# Editing a nanobody against a DUF2019 domain-containing protein

The target is a DUF2019 domain-containing protein from Eubacteriales, possibly a single domain of it. The site of interest lies mostly on helices, with a few loop residues, and mixes polar and hydrophobic side chains.

Target sequence: MSDINAIILEFVDASINNGIAQENGNSNQANKFYRVIQKKIKWLNEHGEICNPIFLKLLHHENDYVRYYTACALLHAKNNDALDTLLALTEKKGLVGFSSKMTIKEYKEGNI

Starting nanobody (VHH): QVQLQESGGGLVQSGGSLRLSCAASRNTFIIANMGWYRQAPGNQRELVASIIDDVSTNYVDSVKGRFTISRDIAENTVYLQMNSLNPEDTAVYYCKGMFFSPFSFLDYWGKGTQVTVSS

Folding the sequences together gives this model.
Amino acid sequence: MSDINAIILEFVDASINNGIAQENGNSNQANKFYRVIQKKIKWLNEHGEICNPIFLKLLHHENDYVRYYTACALLHAKNNDALDTLLALTEKKGLVGFSSKMTIKEYKEGNI
Amino acid sequence: QVQLQESGGGLVQSGGSLRLSCAASRNTFIIANMGWYRQAPGNQRELVASIIDDVSTNYVDSVKGRFTISRDIAENTVYLQMNSLNPEDTAVYYCKGMFFSPFSFLDYWGKGTQVTVSS
Repeated sequence: MSDINAIILEFVDASINNGIAQENGNSNQANKFYRVIQKKIKWLNEHGEICNPIFLKLLHHENDYVRYYTACALLHAKNNDALDTLLALTEKKGLVGFSSKMTIKEYKEGNI
Repeated sequence: QVQLQESGGGLVQSGGSLRLSCAASRNTFIIANMGWYRQAPGNQRELVASIIDDVSTNYVDSVKGRFTISRDIAENTVYLQMNSLNPEDTAVYYCKGMFFSPFSFLDYWGKGTQVTVSS
């Protein structure tokens, strides 16, 4: 199994579990999985894999937190679909909608 | 730093009502999950009610139908309307917020407000 497939699987798993932890109000678990998410995005950037088609496809994943974190990663790469994905997520109920609204605000203000 | 300030506690007779308020400081813009917890003497702190955004609510079974959590996002304030109170509701009530910073998810707790229900 290639390193990229393992990295993407770990990113997806961490994104899903981060979402569960957030909605349960479990900050310790949310932080645990957030750190995994950050490490996998860092790896993808360092290895020139942030635009790999397998990763890009995650913008359309069934899990909204996977879509959210994929969009966040691609926003730094100026991917045109990342902002559209965040805009669509703002219509979702709960924390993913709220986080998407805040991320768009920070992006427009030049803070990210 | 996030600061949470509870108010609205006090002494009330059985069957009465109280409304608790918890205001978050204006320096916070990312508190998406807020809730009320309570701790009676000799017990662990327990969740009473929580709210995500201003629509998704959750309640412990013992308060369903009697307590209502609500939120004013513009005022960064969460409320707990407590009706049909009984002595078993006597506890210190704490406000909790989970807030996202650029580097972590952080829990903030209020100092608590006493609710005492006399028989």

None of these binders has been made or assayed, so all structures and outcomes are predictions. Numbering runs sequentially along each chain, without an antibody scheme. Edits are always to the binder, whose binding loops are CDR1, CDR2 and CDR3. Each design is compared with the parent, the best design so far. The first parent is the starting nanobody, which the model cannot place reliably on the target.

1. What happens when S104->R and F105->E put opposite charges side by side in CDR3? Result: The design ranks worse, and the parent stays. Neither version settles into a trustworthy position on the target, so there are no contacts to explain the difference.

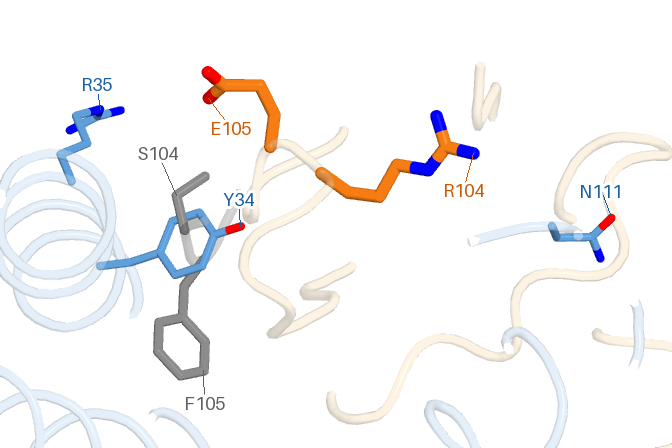
S104->R and F105->E near target Y34, R35 and N111, with the old binder overlaid on the new pose; old side chains are gray, new ones orange and target residues blue. Each close-up shows one of several predicted models, with close polar atoms joined by dashes; the description keeps to bonds found in a majority of the models.

2. How about two prolines in CDR3, K96->P and F105->P? Result: By the model, this design is less likely to bind, and it is dropped. Proline restricts the backbone and removes a hydrogen-bond donor, but with the placement still uncertain, we cannot tell whether that matters here.

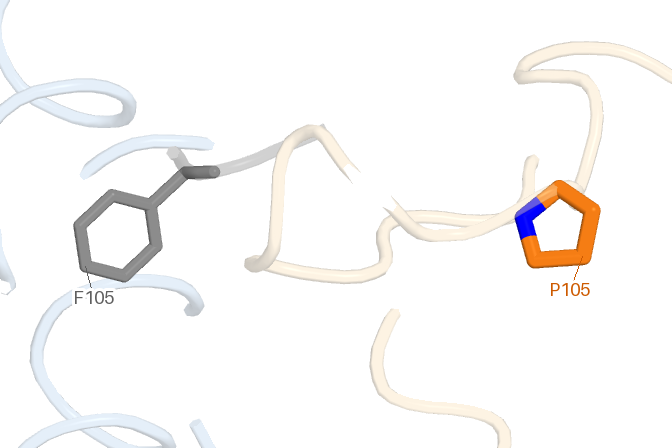
F105->P, with the old binder overlaid on the new pose and no target residue near enough to draw.

3. What if F105->P comes instead with A32->V in CDR1 and I52->V in CDR2? Result: The combination is expected to hurt, so the starting sequence remains the parent. Again there is no dependable interface to read. Every design so far removes the ring at binder position 105, which may matter, though never as the only edit.

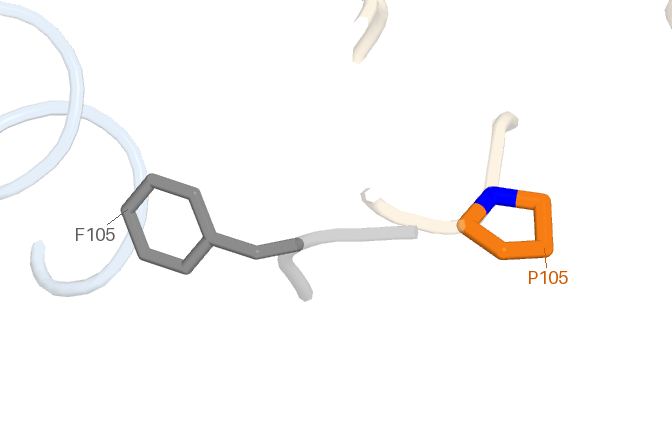
F105->P in this design, the old binder superimposed on the new pose, with no target residue within drawing range.

4. What do the hydrophobic CDR3 edits P102->L, S104->L and F105->W bring? Result: The design is predicted to bind far better and becomes the parent. A defined interface now appears. Binder W105 hydrogen-bonds to target Q22, rests against Q22, S27, L95 and F98, and makes a backbone hydrogen bond to N31. Binder L104 lies on target N31 and Y34, while binder L102 just grazes target I112. Tryptophan offers a broad ring plus an NH donor that phenylalanine lacks, which plausibly suits this partly polar, partly greasy patch. Still, the three edits share the credit.

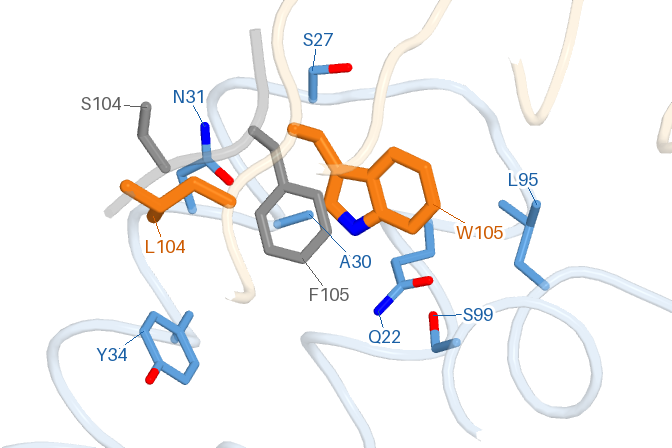
F105->W and S104->L among target Q22, S27, N31, Y34 and L95.

5. How does I30->Y in CDR1 fare alongside the charge reversal K96->E? Result: It is inferior by the score, and neither edit is kept. Binder Y30 retains the isoleucine's contacts with target F98 and M102, reaches K105 and E106, and hydrogen-bonds to E106. Binder M98 also gains contact with target L95. However, the lysine's hydrogen bond to the backbone of target G25 disappears, and glutamate, which cannot donate such a bond, finds no lasting partner. That loss may outweigh the gains.

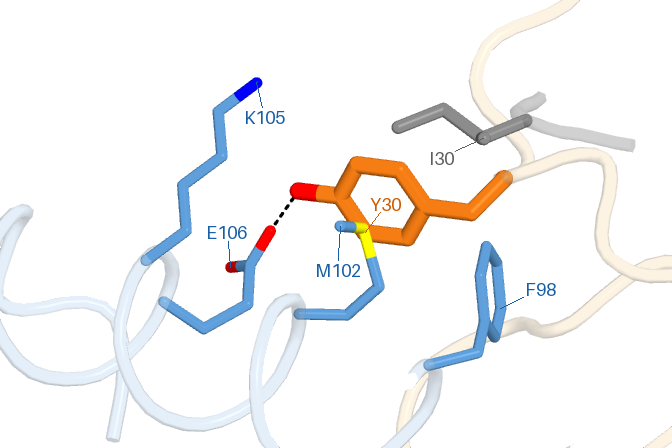
I30->Y beside target F98, M102, K105 and E106.

6. What follows from L102->Y and D107->S, both in CDR3? Result: This design ranks far worse and is set aside. In the parent, binder D107 hydrogen-bonds to target S27 and binder L102 brushes target I112; after the edits, the model no longer places the binder with confidence. Serine may be too short to replace the aspartate, or tyrosine may disturb the loop, and this pair cannot separate the two explanations.

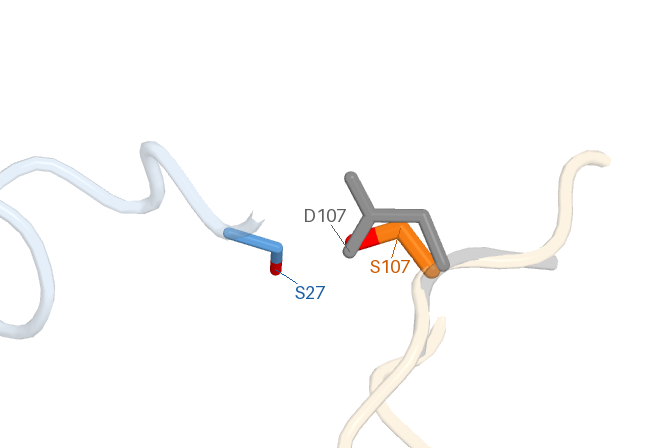
D107->S beside target S27, with the variant overlaid on the earlier design's pose.

7. Where do I30->N and L104->Y take us? Result: The design is more likely to bind, by the model, and both edits carry forward. Binder Y104 keeps the leucine's packing against target N31 and Y34 and adds a hydrogen bond to Q38. A ring tipped with a hydroxyl seems well matched to this aromatic and polar surface. Meanwhile, binder N30 only skims target F98 and M102, where isoleucine sits snugly, so close packing at that position appears dispensable.

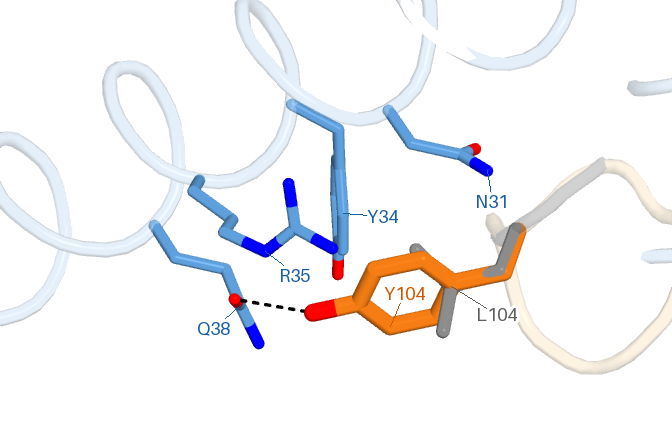
L104->Y with target N31, Y34, R35 and Q38.

8. What if F29->S and A32->G shrink two CDR1 residues? Result: The pair is expected to help, and this design is the new parent. Binder S29, like the phenylalanine before it, makes only glancing contact with target F98 and M102. Binder G32 gives up alanine's packing on target F98 for a light touch on L95 and F98. The contacts do not explain the gain, although a less bulky CDR1 might sit more easily beside the target.

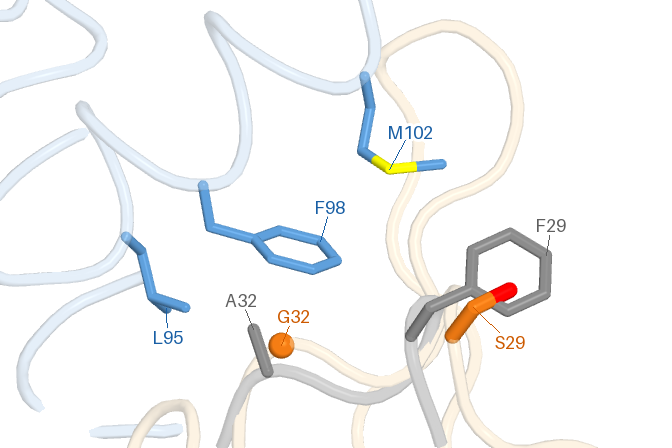
A32->G and F29->S near target L95, F98 and M102.

9. How do I31->W and N33->V in CDR1 combine with F100->I in CDR3? Result: The design is predicted to bind worse, so the parent stands. Binder W31 loses the isoleucine's faint contact with target F98, while binder V33 presses more closely on target L95. Binder position 100 shifts from target F98, S99 and M102 to L95 and F98. Elsewhere, binder M98 gains target Q22 and binder L102 gains target M102 and T103, but binder F103 loses target Y68, C72 and T103. CDR3 seems to rearrange, perhaps at too high a cost to F103.

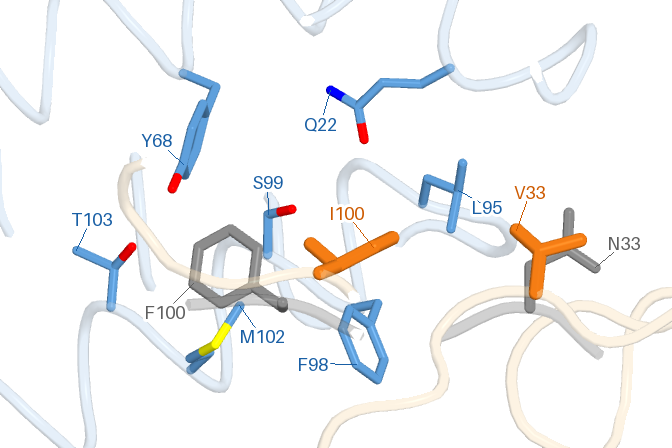
F100->I and N33->V amid target Y68, L95, F98, S99, M102 and T103.

10. What comes of replacing two adjacent CDR3 rings through F103->G and Y104->L? Result: It ranks worse, and the edits are discarded. Binder F103 nestles among target Y34, Y68, C72, T103 and I112, whereas glycine hardly reaches Y34. Binder L104 holds on to target N31 and Y34 but loses R35 and the hydrogen bond to Q38. A new backbone hydrogen bond from binder L102 to target Y34 apparently cannot make up for these losses.

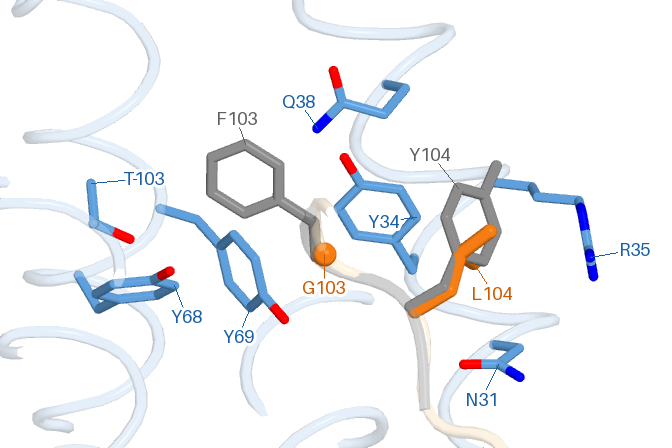
F103->G and Y104->L with target N31, Y34, R35, Q38, Y68 and T103.

11. What should we expect from G32->M with L102->R? Result: By the model, the design is far less likely to bind, and the parent is unchanged. Yet the contacts look attractive: binder M32 packs against target L95 and F98, which glycine only brushes, and binder R102 turns leucine's contact with target E106 into a salt bridge. They do not account for the drop. Methionine might strain CDR1, and a salt bridge does not always repay the cost of stripping water from its charges.

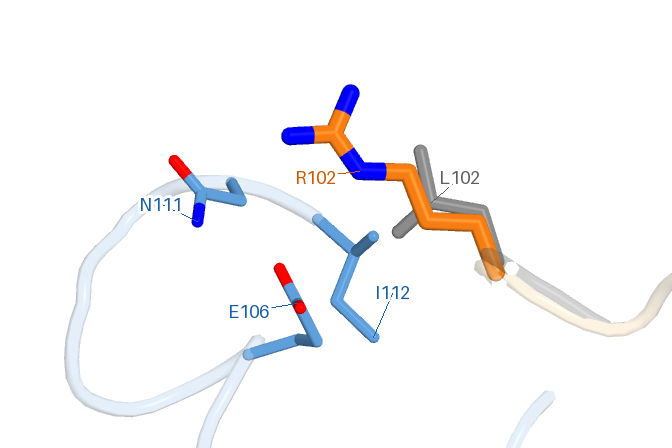
L102->R near target E106, N111 and I112.

12. What if S29->F and N30->I restore two starting residues while G32->H adds a ring? Result: The design is far inferior by the score and goes no further. Binder F29 and I30 lose even the light contacts that serine and asparagine make with target F98 and M102. Binder H32 leans on target F98, but binder F103 lets go of target I112. One reading is that bulk in CDR1 shifts how CDR3 sits.

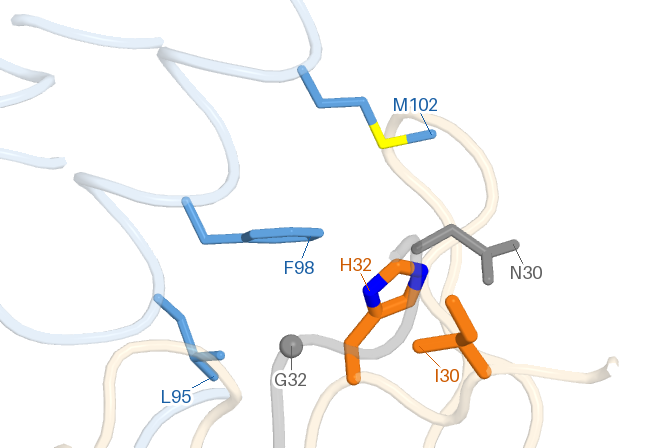
G32->H and N30->I beside target L95, F98 and M102.

13. How does G32->L do with the conservative CDR3 edits M98->L and F100->Y? Result: Predicted binding is far worse, and we keep the parent. Binder L32 settles on target L95 and F98, and binder L98 adds target S27 to the existing G25 contact. Binder Y100 preserves the phenylalanine's packing and hydrogen-bonds to target Y68. But binder F103 loses target T103 and I112, and binder Y104 loses its bond to target Q38. Local gains may be displacing more useful contacts. Methionine, histidine and leucine at position 32 all accompany large drops, though always with other edits.

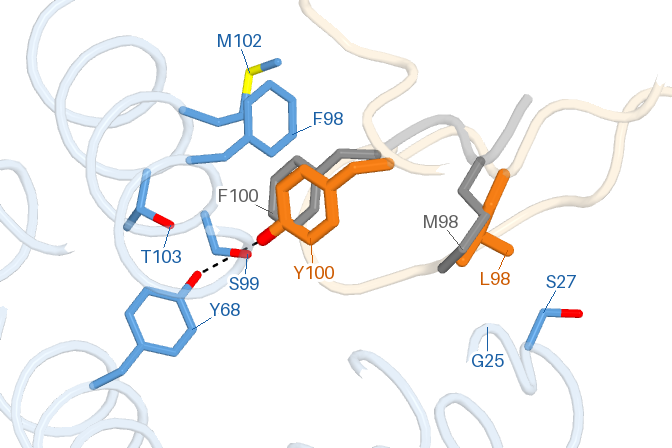
F100->Y and M98->L among target G25, S27, Y68, F98, S99 and M102.

14. What is the effect of N30->S and I31->T together with I52->L? Result: They are expected to hurt and are not retained. Binder position 30 still skims target F98 and M102, position 31 still grazes target F98, and position 52 still lies against target G94 and L95. With the same partners before and after, the contacts offer no explanation.

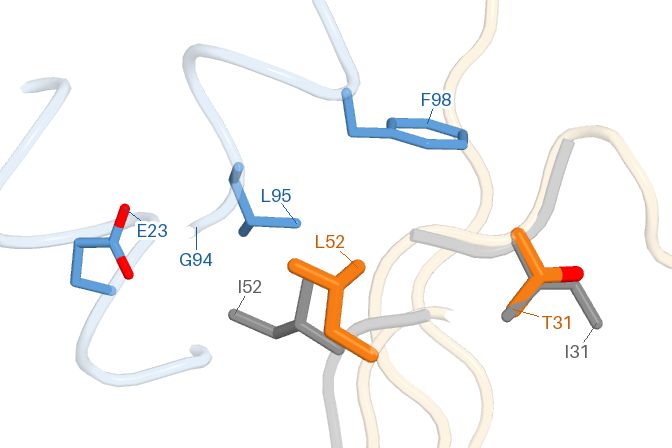
I52->L and I31->T near target E23, G94, L95 and F98.

15. And what about S29->T paired with F103->S? Result: This design ranks worse, leaving the parent in place. Binder T29 adds only a faint touch on target K105. Binder S103 keeps target Y34 but loses Y68, C72, T103 and I112, and binder L102 comes away from target E106. As with glycine earlier, the likely reason is that a small residue cannot fill the largely hydrophobic space that phenylalanine occupies.

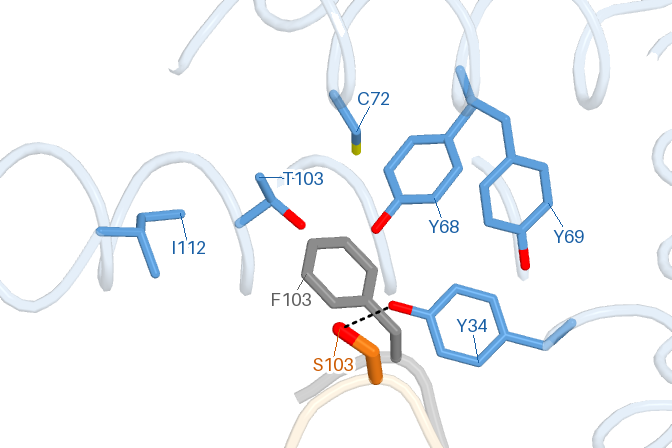
F103->S with target Y34, Y68, C72, T103 and I112.

16. Where does S56->I in CDR2 lead when joined by F100->L and Y104->R? Result: The design ranks about the same, so the parent stays. Binder I56 rests on target K93, where serine only brushes K93 and G94. Binder L100 keeps target F98, S99 and M102, suggesting that this position does not require a ring. Binder R104 trades the tyrosine's packing and hydrogen bond for light contact with target N31, Y34 and Q38. Gains and losses may cancel, or each may be small.

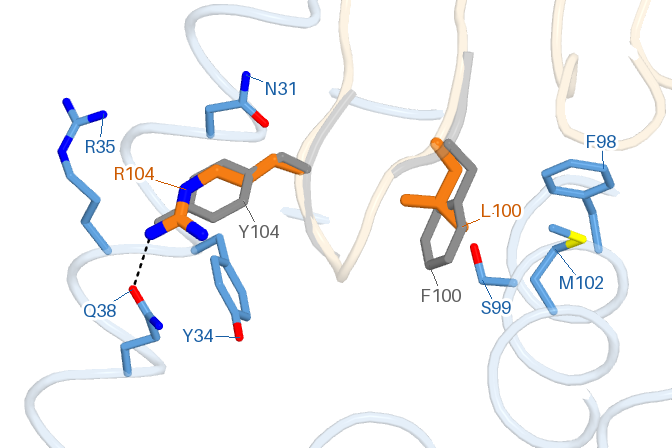
F100->L and Y104->R with target N31, Y34, Q38, F98, S99 and M102.

17. What do N33->Q in CDR1 and F99->A in CDR3 do? Result: The design is superior by the score and takes over as parent. Binder Q33, one carbon longer than asparagine, turns a marginal contact with target L95 into firm packing. Binder position 99 has no persistent target contact either way, so any effect there is probably indirect. Nearby, binder M98 gains target Q22, while binder F100 loses target F98. The L95 contact may help, but valine also makes it in design 9, which ranks worse, and neither edit is tested alone.

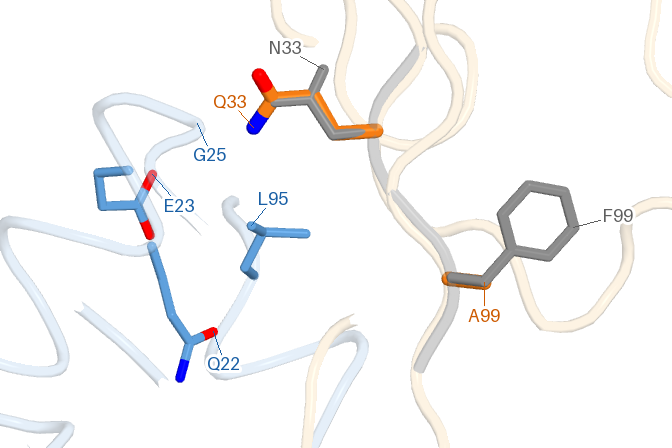
N33->Q and F99->A near target Q22, E23, G25 and L95.

18. What happens when S29->T accompanies L102->F? Result: Predicted binding is essentially unchanged, and the parent is retained. Binder T29 touches target F98 and M102 as lightly as serine does. Binder F102 keeps the leucine's contact with target E106 and extends to N111 and I112, but the wider contact brings no evident benefit.

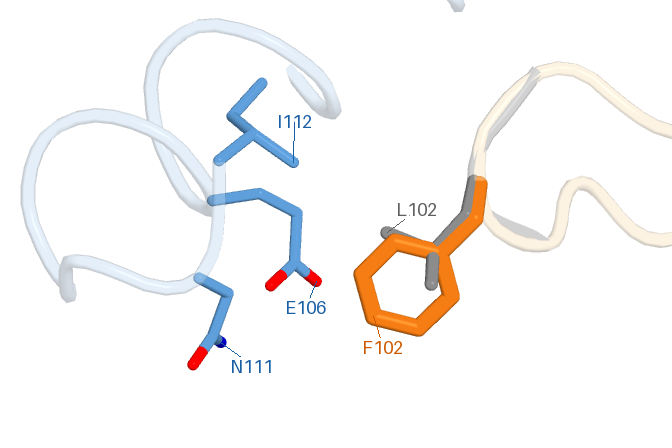
L102->F beside target E106, N111 and I112.

The best design overall is design 17, which ranks far better than the start and has a confidently predicted interface. Relative to the start, it carries F29->S, I30->N, A32->G, N33->Q, F99->A, P102->L, S104->Y and F105->W.

Final sequence: QVQLQESGGGLVQSGGSLRLSCAASRNTSNIGQMGWYRQAPGNQRELVASIIDDVSTNYVDSVKGRFTISRDIAENTVYLQMNSLNPEDTAVYYCKGMAFSLFYWLDYWGKGTQVTVSS

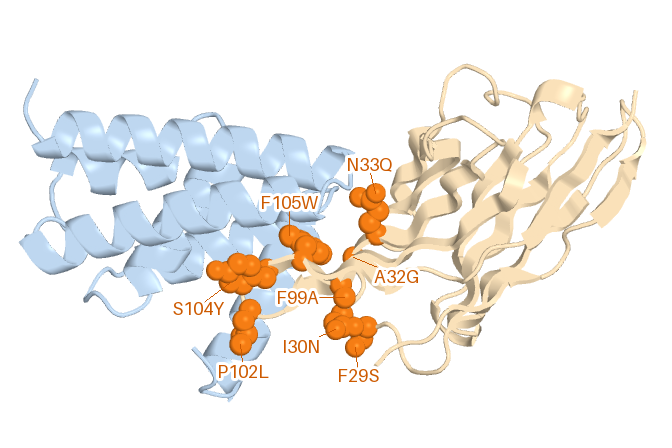
The whole final complex, with the target pale blue, the binder pale orange and side chains that differ from the start as orange spheres.

So what does this target want from a binder? The predictions favor an interface carried by an aromatic stretch of CDR3. Binder F103 supplies a hydrophobic ring for target Y34, Y68, C72, T103 and I112. Binder W105 combines packing on target L95 and F98 with hydrogen bonds to Q22 and N31. Binder Y104 lies along target N31, Y34 and R35 and bonds to Q38, although arginine is tolerated there in one combination.

Around this core, the predictions favor keeping binder K96 and D107 as hydrogen-bond partners for target G25 and S27, respectively. Hydrophobic side chains at binder positions 52, 98, 100 and 102 lend support, as does binder Q33 against target L95. CDR1 fares best with small or polar residues at 29 and 30 and glycine at 32.

The edits to avoid, by the model, are those that add bulk at binder position 32, shrink F103, or remove the hydrogen bonds of K96 and D107. These are inferences from grouped edits, and they suggest judging any new contact by whether the rest of CDR3 stays seated.